The nanobody in this study covers the exposed face of a β-sheet, some adjoining loops and part of a neighbouring helix. The sheet mixes charged and hydrophobic side chains, while the helix presents basic ones. This surface belongs to a Sigma 54 modulation protein / S30EA ribosomal protein from Gammaproteobacteria, possibly just one domain of it.

Target sequence: MHLQINPAQGVTVSEALEGHLRQRLETIERRFGDQLTRIEAYFTDVNGPKGGVNKQCKLEARPRGLDPVAAEHLSENAYDAASGAADRLEKVLDKRFGKLESRS

Starting nanobody: QVQLQESGGGSVQAGGSLKLSCAASGRTDRINTMGWFRQAPGQDREFVATIDRDGGPNYADSVKGRFTISRDNAKNTGYLQMNSLKPEDTAVYYCAALESLFRGLGLGYDYWGQGTQVTVSS

Folding the sequences together gives this model.
């Protein structure tokens, strides 16, 4: 599974932030990595008509031969946004594929 | 291609309640997440609450336990129930909507309403 970080808007994606995201995606890679080609990540500062100060992380997972699934999370900081988006994405993927892994 | 119209704003005394509505029209089949943001005079816009297509909510810490976000996908309408209102909640409240990443590809929220004023007096 490949992580692709797309150009950010209003958020600097440092090596530390990328590392944090990769760490939070480790469970997804372990559970679903054979079924995914890549995860695309988008970071932005959410702007309304007058501008805003909220960090958003969007994650889009691309299953082999199937339609993408996505999750997003807003927080005051990009690290929490990444963590929340990863948690939501895992739940979406669990609904898609989770029965096969969870049998033990 | 999506229009959002807020309603339900107004004035209440501290401790009171209001329910905001956000009616979406146009290409509403593409809406994934609906949200509420607010901006007080002299302040940056801040997120209040969001709700995904499956009903999963997200709240700012300042409103947890007092506000409840919901949506009716059949009516393409989002709601914000605001209880135990405080003077600090005084702001213009904006509805926002995010399209599916597959179709929208935009960063942040794609559509915004014009805002509705909420005033909480002590």
């Amino acid at each position: 599974m490949h992580l692709q970080i797309n150009p950010a808007q209003g958020v600097t994606v440092s090596e530390a932030l990328e590392g944090h995201l990769r760490q939070r995606l480790e469970t997804i890679e372990r559970r679903f990595g054979d079924q995914l080609t890549r995860i695309e990540a988008y970071f932005t500062d959410v702007n309304g008509p007058k501008g805003g100060v909220n960090k958003q992380c969007k994650l889009e997972a691309r299953p082999r031969g199937l339609d993408p699934v996505a999750a997003e999370h807003l927080s005051e900081n990009a690290y929490d946004a990444a963590s929340g988006a990863a948690d939501r994405l895992e739940k979406v993927l669990d609904k898609r594929f989770g029965k096969l892994e969870s049998r033990s | 291609q999506v229009q959002l119209q807020e309603s339900g704003g107004g004035s209440v005394q501290a401790g009171g309640s209001l329910k905001l509505s956000c009616a979406a029209s146009g290409r509403t089949d593409r809406i994934n997440t609906m949200g509420w943001f607010r901006q007080a005079p002299g302040q940056d816009r801040e997120f209040v609450a969001t709700i995904d297509r499956d009903g999963g909510p997200n709240y700012a810490d300042s409103v947890k336990g007092r506000f409840t976000i919901s949506r009716d996908n059949a009516k393409n309408t989002g709601y914000l129930q605001m209880n135990s209102l405080k003077p600090e909640d005084t702001a213009v409240y904006y509805c926002a909507a995010l399209e599916s990443l597959f179709r929208g590809l935009g960063l942040g929220y794609d559509y915004w309403g014009q805002g509705t004023q909420v005033t909480v007096s002590s």

All structures here are computed, and every effect comes from how a model rates the predicted interface, with nothing measured. Residues are numbered sequentially along each chain, without an antibody numbering scheme.

At the start, the binder's CDR3 lies across the sheet, its CDR2 reaches the helix, and its framework residues Phe37 and Phe47 rest against target Leu74. Edits always refer to the binder. Each variant is built on and compared with the template, meaning the best design up to that point.

## Variant 1: CDR2

Asn58Trp is predicted to diminish binding. In the template, binder Asn58 lies against target His73 and hydrogen bonds to the backbone of target Leu74. Tryptophan is much larger and lacks the side-chain amide, so it probably cannot reproduce that fit. The variant cannot be placed reliably on the target, leaving its new contacts unknown.

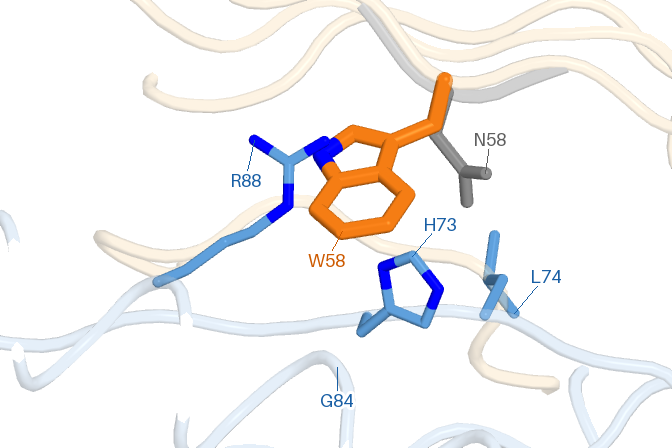
Asn58Trp is overlaid on the template's pose near target His73 and Leu74, with the old side chain gray, the new one orange and target residues blue. Dashes in these pictures mark polar contacts in a single prediction; the text follows the consensus of the predictions, so the two can differ.

## Variant 2: CDR2 and CDR3

With Asn58Asp/Gly108Leu, predicted affinity falls. Aspartate keeps the shape of asparagine but cannot donate a side-chain hydrogen bond to the target's Leu74 backbone. Leucine adds bulk where the backbone of binder Gly108 bonds to target Gln56 and Lys58. Either could be responsible, and no dependable complex emerges to tell them apart.

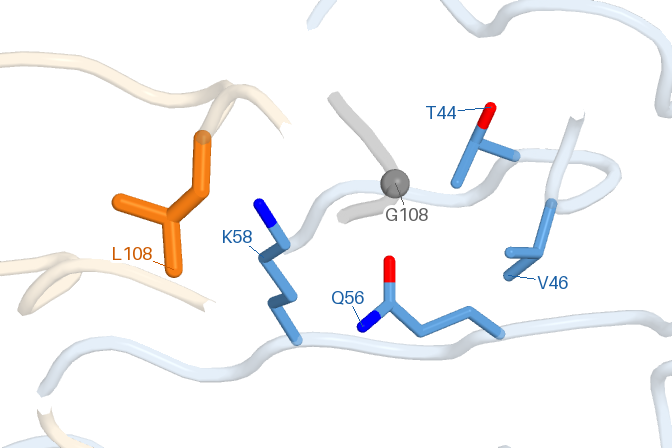
Gly108Leu is overlaid on the template's pose beside target Thr44, Val46, Gln56 and Lys58.

## Variant 3: CDR3

Leu98Arg/Gly108Leu is expected to be a weaker binder. Binder Leu98 sits against target Lys58 and Glu72, so an arginine there would meet a repelling charge as well as an attracting one. The binding geometry is uncertain. Leucine at binder position 108 has now appeared in two predicted losses, though never alone.

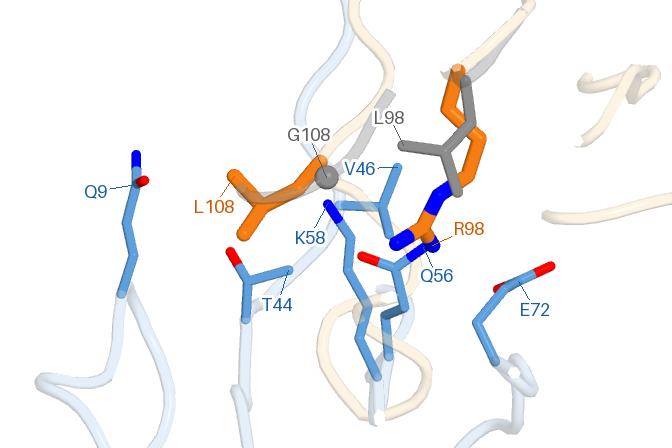
Leu98Arg/Gly108Leu is overlaid on the template's pose near target Val46, Gln56, Lys58 and Glu72.

## Variant 4: CDR3

Gly108Ala is predicted to boost binding. The new methyl group meets target Val46, while the backbone keeps its hydrogen bond to target Gln56. The loop also shifts: binder residues 106 and 108 lose their bonds to target Lys58, binder Leu107 leaves target Gln9 and Thr44, and binder Phe102 gains contact with target Glu60. A small nonpolar group seems to suit Val46 well enough to offset the lost contacts. This variant becomes the template.

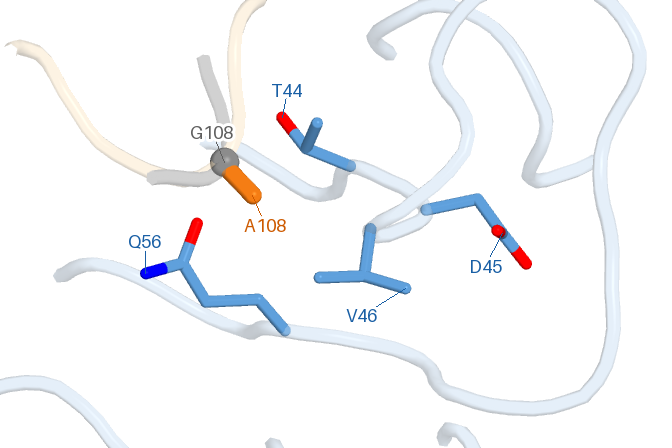
Gly108Ala is shown with target Thr44, Asp45, Val46 and Gln56.

## Variant 5: CDR3

Leu101Val/Ala108Pro brings a large predicted loss. Binder Leu101, which began against target Glu60 and Ala70, rests on target Pro68 in this template. Valine shortens its reach, while proline restricts the backbone beside target Val46 and Gln56. With the complex poorly defined, neither edit can be singled out, and Ala108 stays.

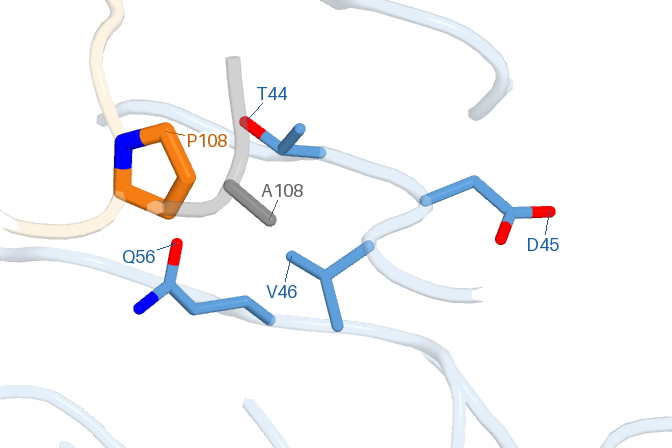
Ala108Pro is shown beside target Thr44, Asp45, Val46 and Gln56.

## Variant 6: CDR2 and CDR3

Predicted binding is greatly reduced by Gly56Phe/Ser100Gly. Both original residues are peripheral: binder Gly56 grazes target Arg88, and binder Ser100 grazes target Glu60 and Ala70. Such light contacts do not explain the result, and the variant's placement is unreliable. Moving a glycine from one loop to another may change the shapes those loops prefer.

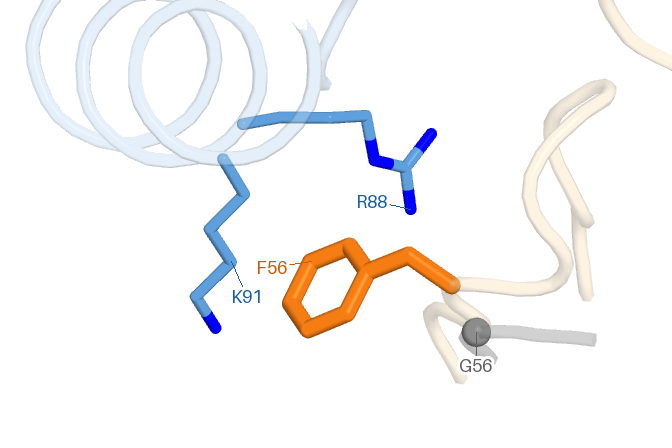
Gly56Phe is shown near target Arg88 and Lys91.

## Variant 7: CDR1 and CDR3

For Thr33Ile/Tyr109Glu, predicted affinity falls sharply. Both positions face target Glu72, which binder Thr33 brushes and binder Tyr109 hydrogen bonds to. Isoleucine offers that carboxylate no polar partner, and glutamate brings a second negative charge toward it. Both look chemically unfavorable, although no trustworthy structure confirms this.

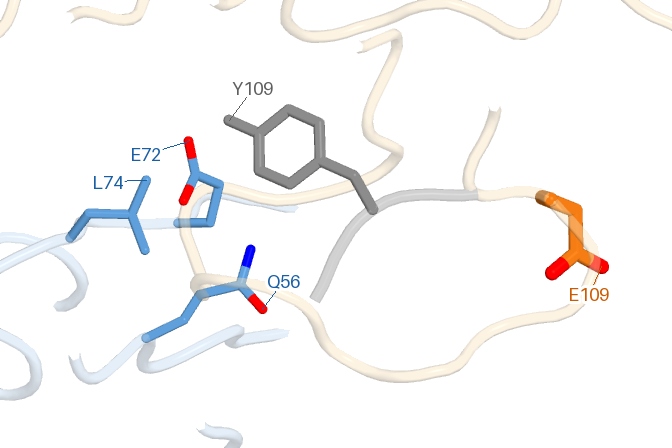
Tyr109Glu is overlaid on the template's pose near target Gln56, Glu72 and Leu74.

## Variant 8: CDR1 and CDR3

Thr33Asn/Ala108Pro brings a large predicted gain. Where threonine only brushed target Glu72, binder Asn33 lies against it and forms a hydrogen bond, and binder Tyr109 now presses against it too. Binder Pro108 retains alanine's contact with target Val46 and the backbone bond to target Gln56, which proline can make through its carbonyl.

Better pairing with Glu72 is a plausible cause, and proline may steady the loop, but neither edit is tested alone. Proline's presence in variant 5 shows that its companions matter. Both edits enter the template.

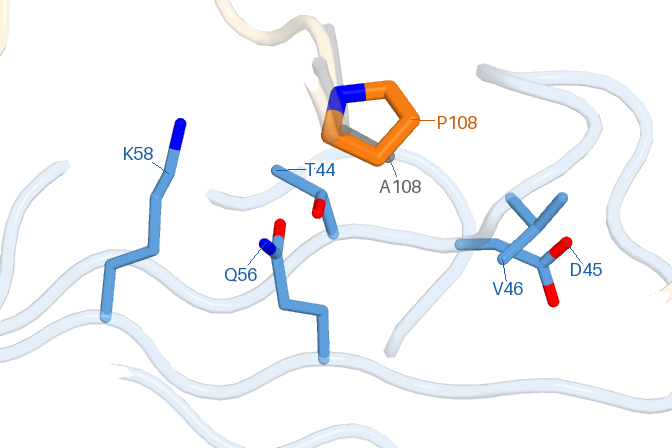
Ala108Pro is shown with target Thr44, Asp45, Val46, Gln56 and Lys58.

## Variant 9: CDR3

Phe102Tyr is expected to be a much weaker binder. In this template, binder Phe102 nestles among target Tyr42, Lys58, Leu59, Glu60 and Ala70, with a backbone hydrogen bond to Glu60. Tyrosine adds only a hydroxyl, yet the model no longer settles on a complex. The site probably has no room or bonding partner for a polar group at the ring's tip.

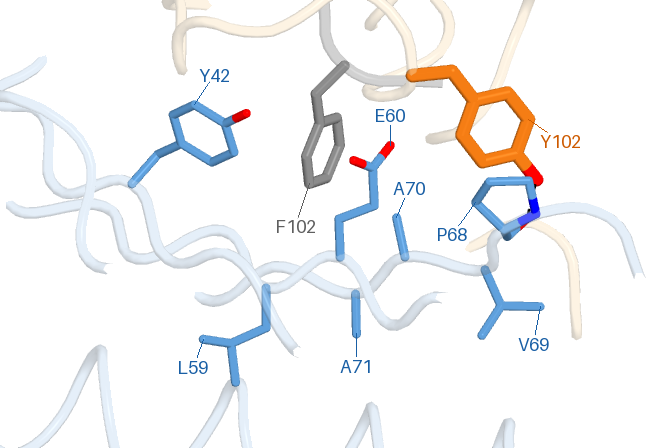
Phe102Tyr is shown among target residues including Tyr42, Leu59, Glu60 and Ala70.

## Variant 10: CDR3

Leu107Glu leaves predicted binding essentially unchanged. Binder Leu107 engages target Lys58 through a backbone hydrogen bond, whereas the glutamate only skims that lysine and forms no salt bridge. This side chain appears to contribute little, and the template keeps leucine.

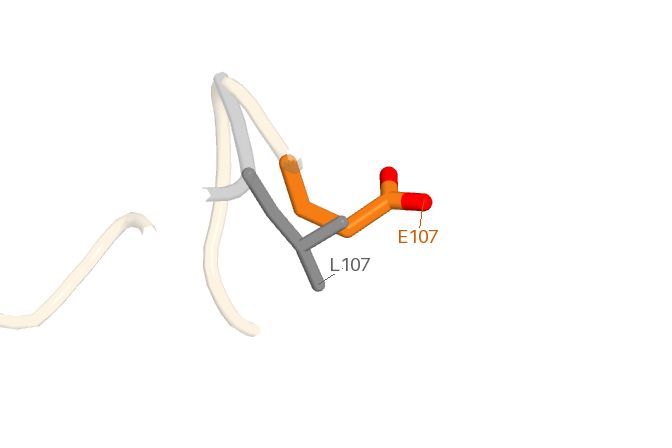
Leu107Glu is shown with no target residue near enough to draw.

## Variant 11: CDR2

Gly56Tyr/Asn58Asp is predicted to diminish binding severely. The backbone of binder Gly56 now hydrogen bonds to target Arg88, an arrangement a ring could disturb. Aspartate again removes the side-chain donor facing the target's Leu74 backbone. The docking is uncertain, but Asn58Asp is shared with variant 2, which casts some suspicion on it.

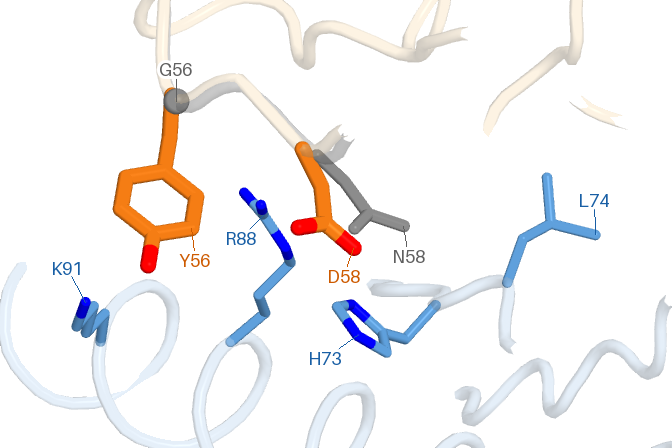
Gly56Tyr/Asn58Asp is overlaid on the template's pose near target His73, Leu74, Arg88 and Lys91.

## Variant 12: CDR2 and CDR3

Thr50Lys/Phe102Trp gives a steep predicted loss. Binder Thr50 sits at the fringe of target Glu72 and Leu74. Lysine might pair with the glutamate but needs much more space, and tryptophan may be too large for the site between target Tyr42 and Ala70. Without a reliable complex, crowding remains an inference at both positions.

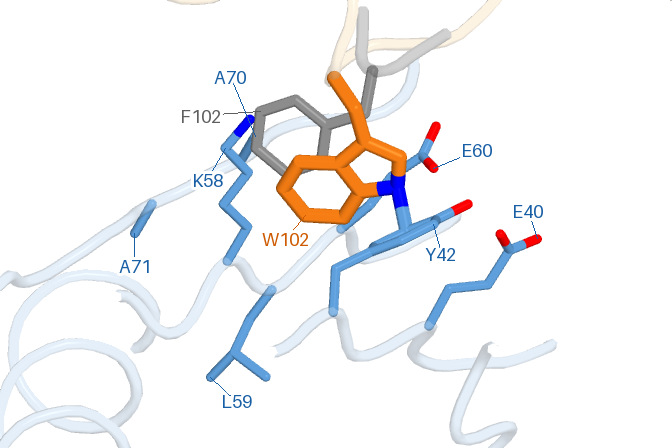
Phe102Trp is shown among target residues including Tyr42, Lys58, Glu60 and Ala70.

## Variant 13: CDR2

Predicted affinity falls a long way with Thr50Arg/Asn58Ile. Arginine puts another long, positive side chain near target Glu72 and Leu74, and isoleucine cannot replace the hydrogen bond from binder Asn58 to the target backbone. The model finds no convincing arrangement, so the two effects remain entangled.

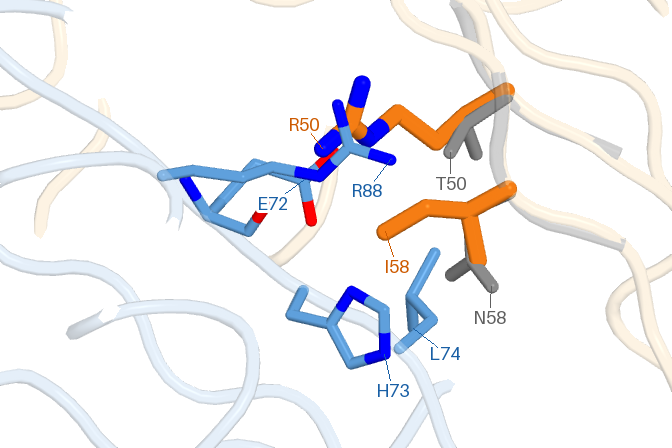
Thr50Arg/Asn58Ile is overlaid on the template's pose near target Glu72, His73, Leu74 and Arg88.

## Variant 14: CDR3

With Gly106Asp, predicted binding is greatly reduced. Binder Gly106 lightly touches target Gln9 and Thr44, and aspartate keeps only the touch on Gln9. Elsewhere, binder Asn33 loses its close packing with target Glu72. These small changes hardly explain so large an effect; the loop may need the backbone freedom of glycine.

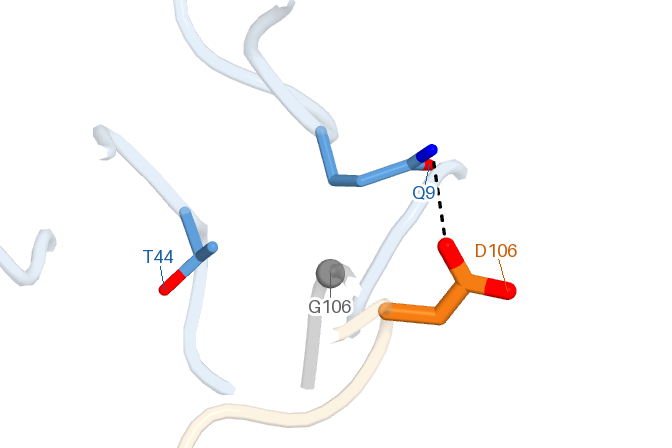
Gly106Asp is shown near target Gln9 and Thr44.

## Variant 15: CDR3

Phe102Met is expected to make a far weaker binder, and its position on the target is unresolved. Methionine is hydrophobic but flexible, without the flat face that phenylalanine presents to the target's Tyr42, Lys58 and Glu60. Together with the tyrosine result, this suggests that the site selects for shape as well as nonpolar character.

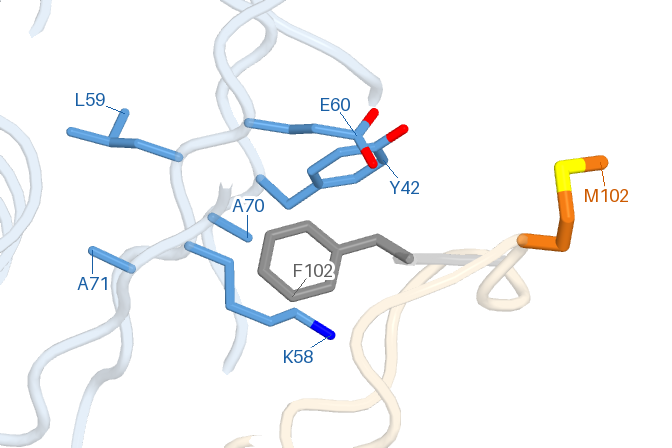
Phe102Met is overlaid on the template's pose among target Tyr42, Lys58, Glu60 and Ala70.

## Variant 16: CDR3

A large predicted loss follows Leu98Lys/Gly106Ser. Lysine replaces the binder's neutral contact with target Lys58 and Glu72 by a positive charge, and serine removes the glycine near target Gln9 and Thr44. Each resembles an edit in an earlier predicted loss, but no dependable structure shows which matters more here.

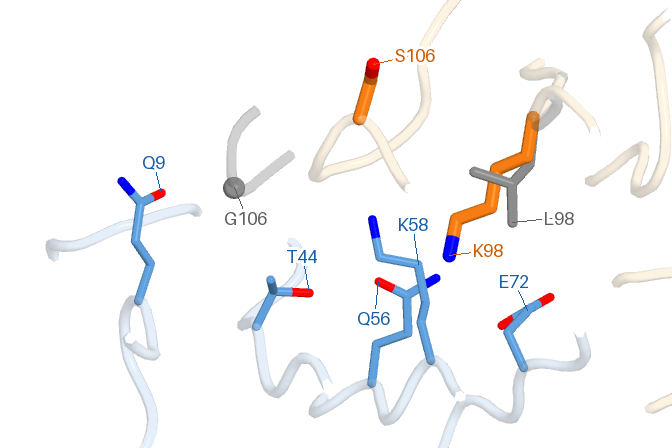
Leu98Lys/Gly106Ser is overlaid on the template's pose near target Gln9, Thr44, Lys58 and Glu72.

## Variant 17: CDR2 and CDR3

Predicted binding is improved by Gly56Phe/Leu101Val. Binder Phe56 trades glycine's backbone hydrogen bond for packing against target Arg88, a natural partner for an aromatic ring. Binder Val101 gives up leucine's contact with target Pro68 and just reaches target Glu60. Binder Asp54 gains a salt bridge to target Arg96, although binder Arg53 also approaches that positive charge.

The helix contacts may account for the gain, but neither edit is isolated. Each appeared in a large predicted loss with another partner on an earlier template, so context evidently matters. Both are carried forward.

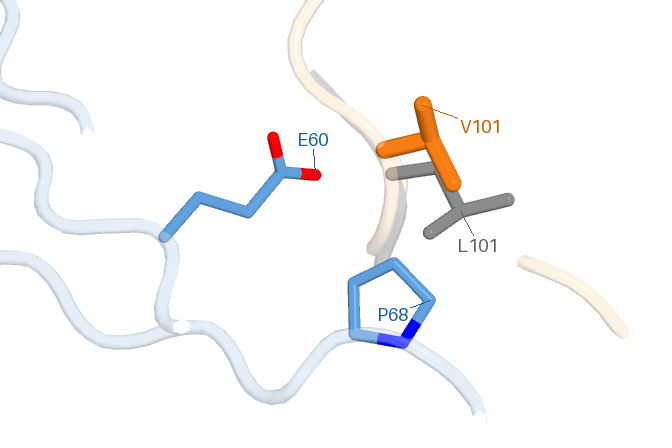
Leu101Val is shown near target Glu60 and Pro68.

## Variant 18: CDR2 and CDR3

Thr50Ser/Phe102Gln is predicted to diminish binding greatly. Binder Ser50 gains a hydrogen bond to target Glu72, but binder Gln102 keeps only glancing contact with target Tyr42 and Glu60. Other contacts disappear too: binder Asp44 with target Lys50, the binder's Phe47 backbone with target Asn54, and binder Leu98 with target Glu72. Losing the ring is the likelier cause, given the earlier single edits at 102.

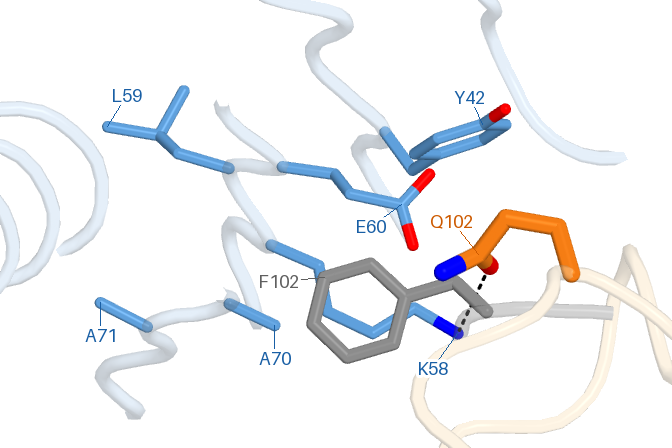
Phe102Gln is shown among target Tyr42, Lys58, Glu60 and Ala70.

## Variant 19: CDR2 and CDR3

With Thr50Lys/Leu107Ser, predicted affinity falls steeply and the complex becomes uncertain. Binder Leu107 bonds to target Lys58 through its backbone, which serine could in principle also do. Because that position tolerated glutamate, suspicion falls more on the long lysine beside target Glu72 and Leu74, though it is never tested alone.

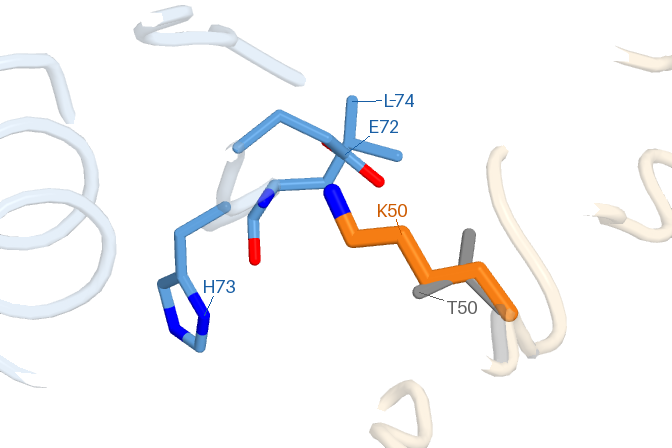
Thr50Lys is overlaid on the template's pose near target Glu72, His73 and Leu74.

## What this target wants

The best design overall is variant 17, which carries Thr33Asn/Gly56Phe/Leu101Val/Gly108Pro relative to the start. Its interface is modelled with confidence, and it is expected to be a much stronger binder than the starting nanobody.

Final nanobody: QVQLQESGGGSVQAGGSLKLSCAASGRTDRINNMGWFRQAPGQDREFVATIDRDGFPNYADSVKGRFTISRDNAKNTGYLQMNSLKPEDTAVYYCAALESVFRGLGLPYDYWGQGTQVTVSS

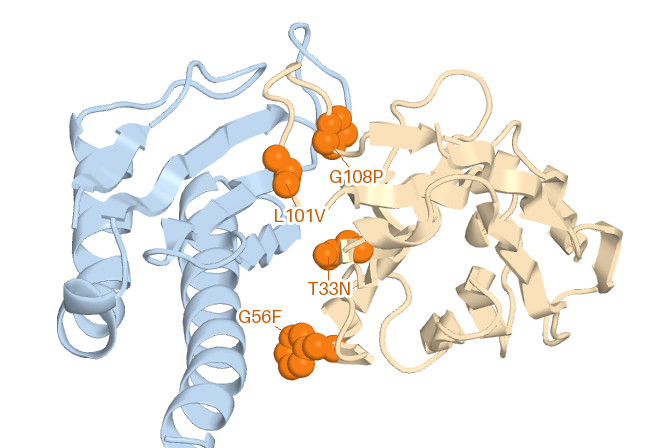
The final complex is shown with the target pale blue, the binder pale orange and the side chains that differ from the start as orange spheres.

On the sheet, the predictions most clearly favor phenylalanine at binder position 102, set among target Tyr42, Lys58, Glu60 and Ala70. They also favor a compact nonpolar residue at binder 108 against target Val46: alanine, or proline when accompanied by Asn33. Target Glu72 is best served by neutral hydrogen-bonding partners, binder Asn33 and Tyr109, with binder Leu98 alongside. Binder Asn58 holds the target's Leu74 backbone, and binder Phe37 and Phe47 cover that leucine.

On the helix, the favored design pairs binder Asp52 with target Arg88 and binder Asp54 with target Lys95 and Arg96, although neither aspartate is varied. Binder Phe56, introduced together with Val101, adds a ring against Arg88.

The predictions argue against replacing binder Phe102 or Asn58 and against aspartate in place of Gly106. With less certainty, since these edits come only in pairs, they also disfavor leucine at binder 108, glutamate at 109, and lysine or arginine at 50 or 98. Around target Glu72, they prefer well-fitted neutral side chains to added charge.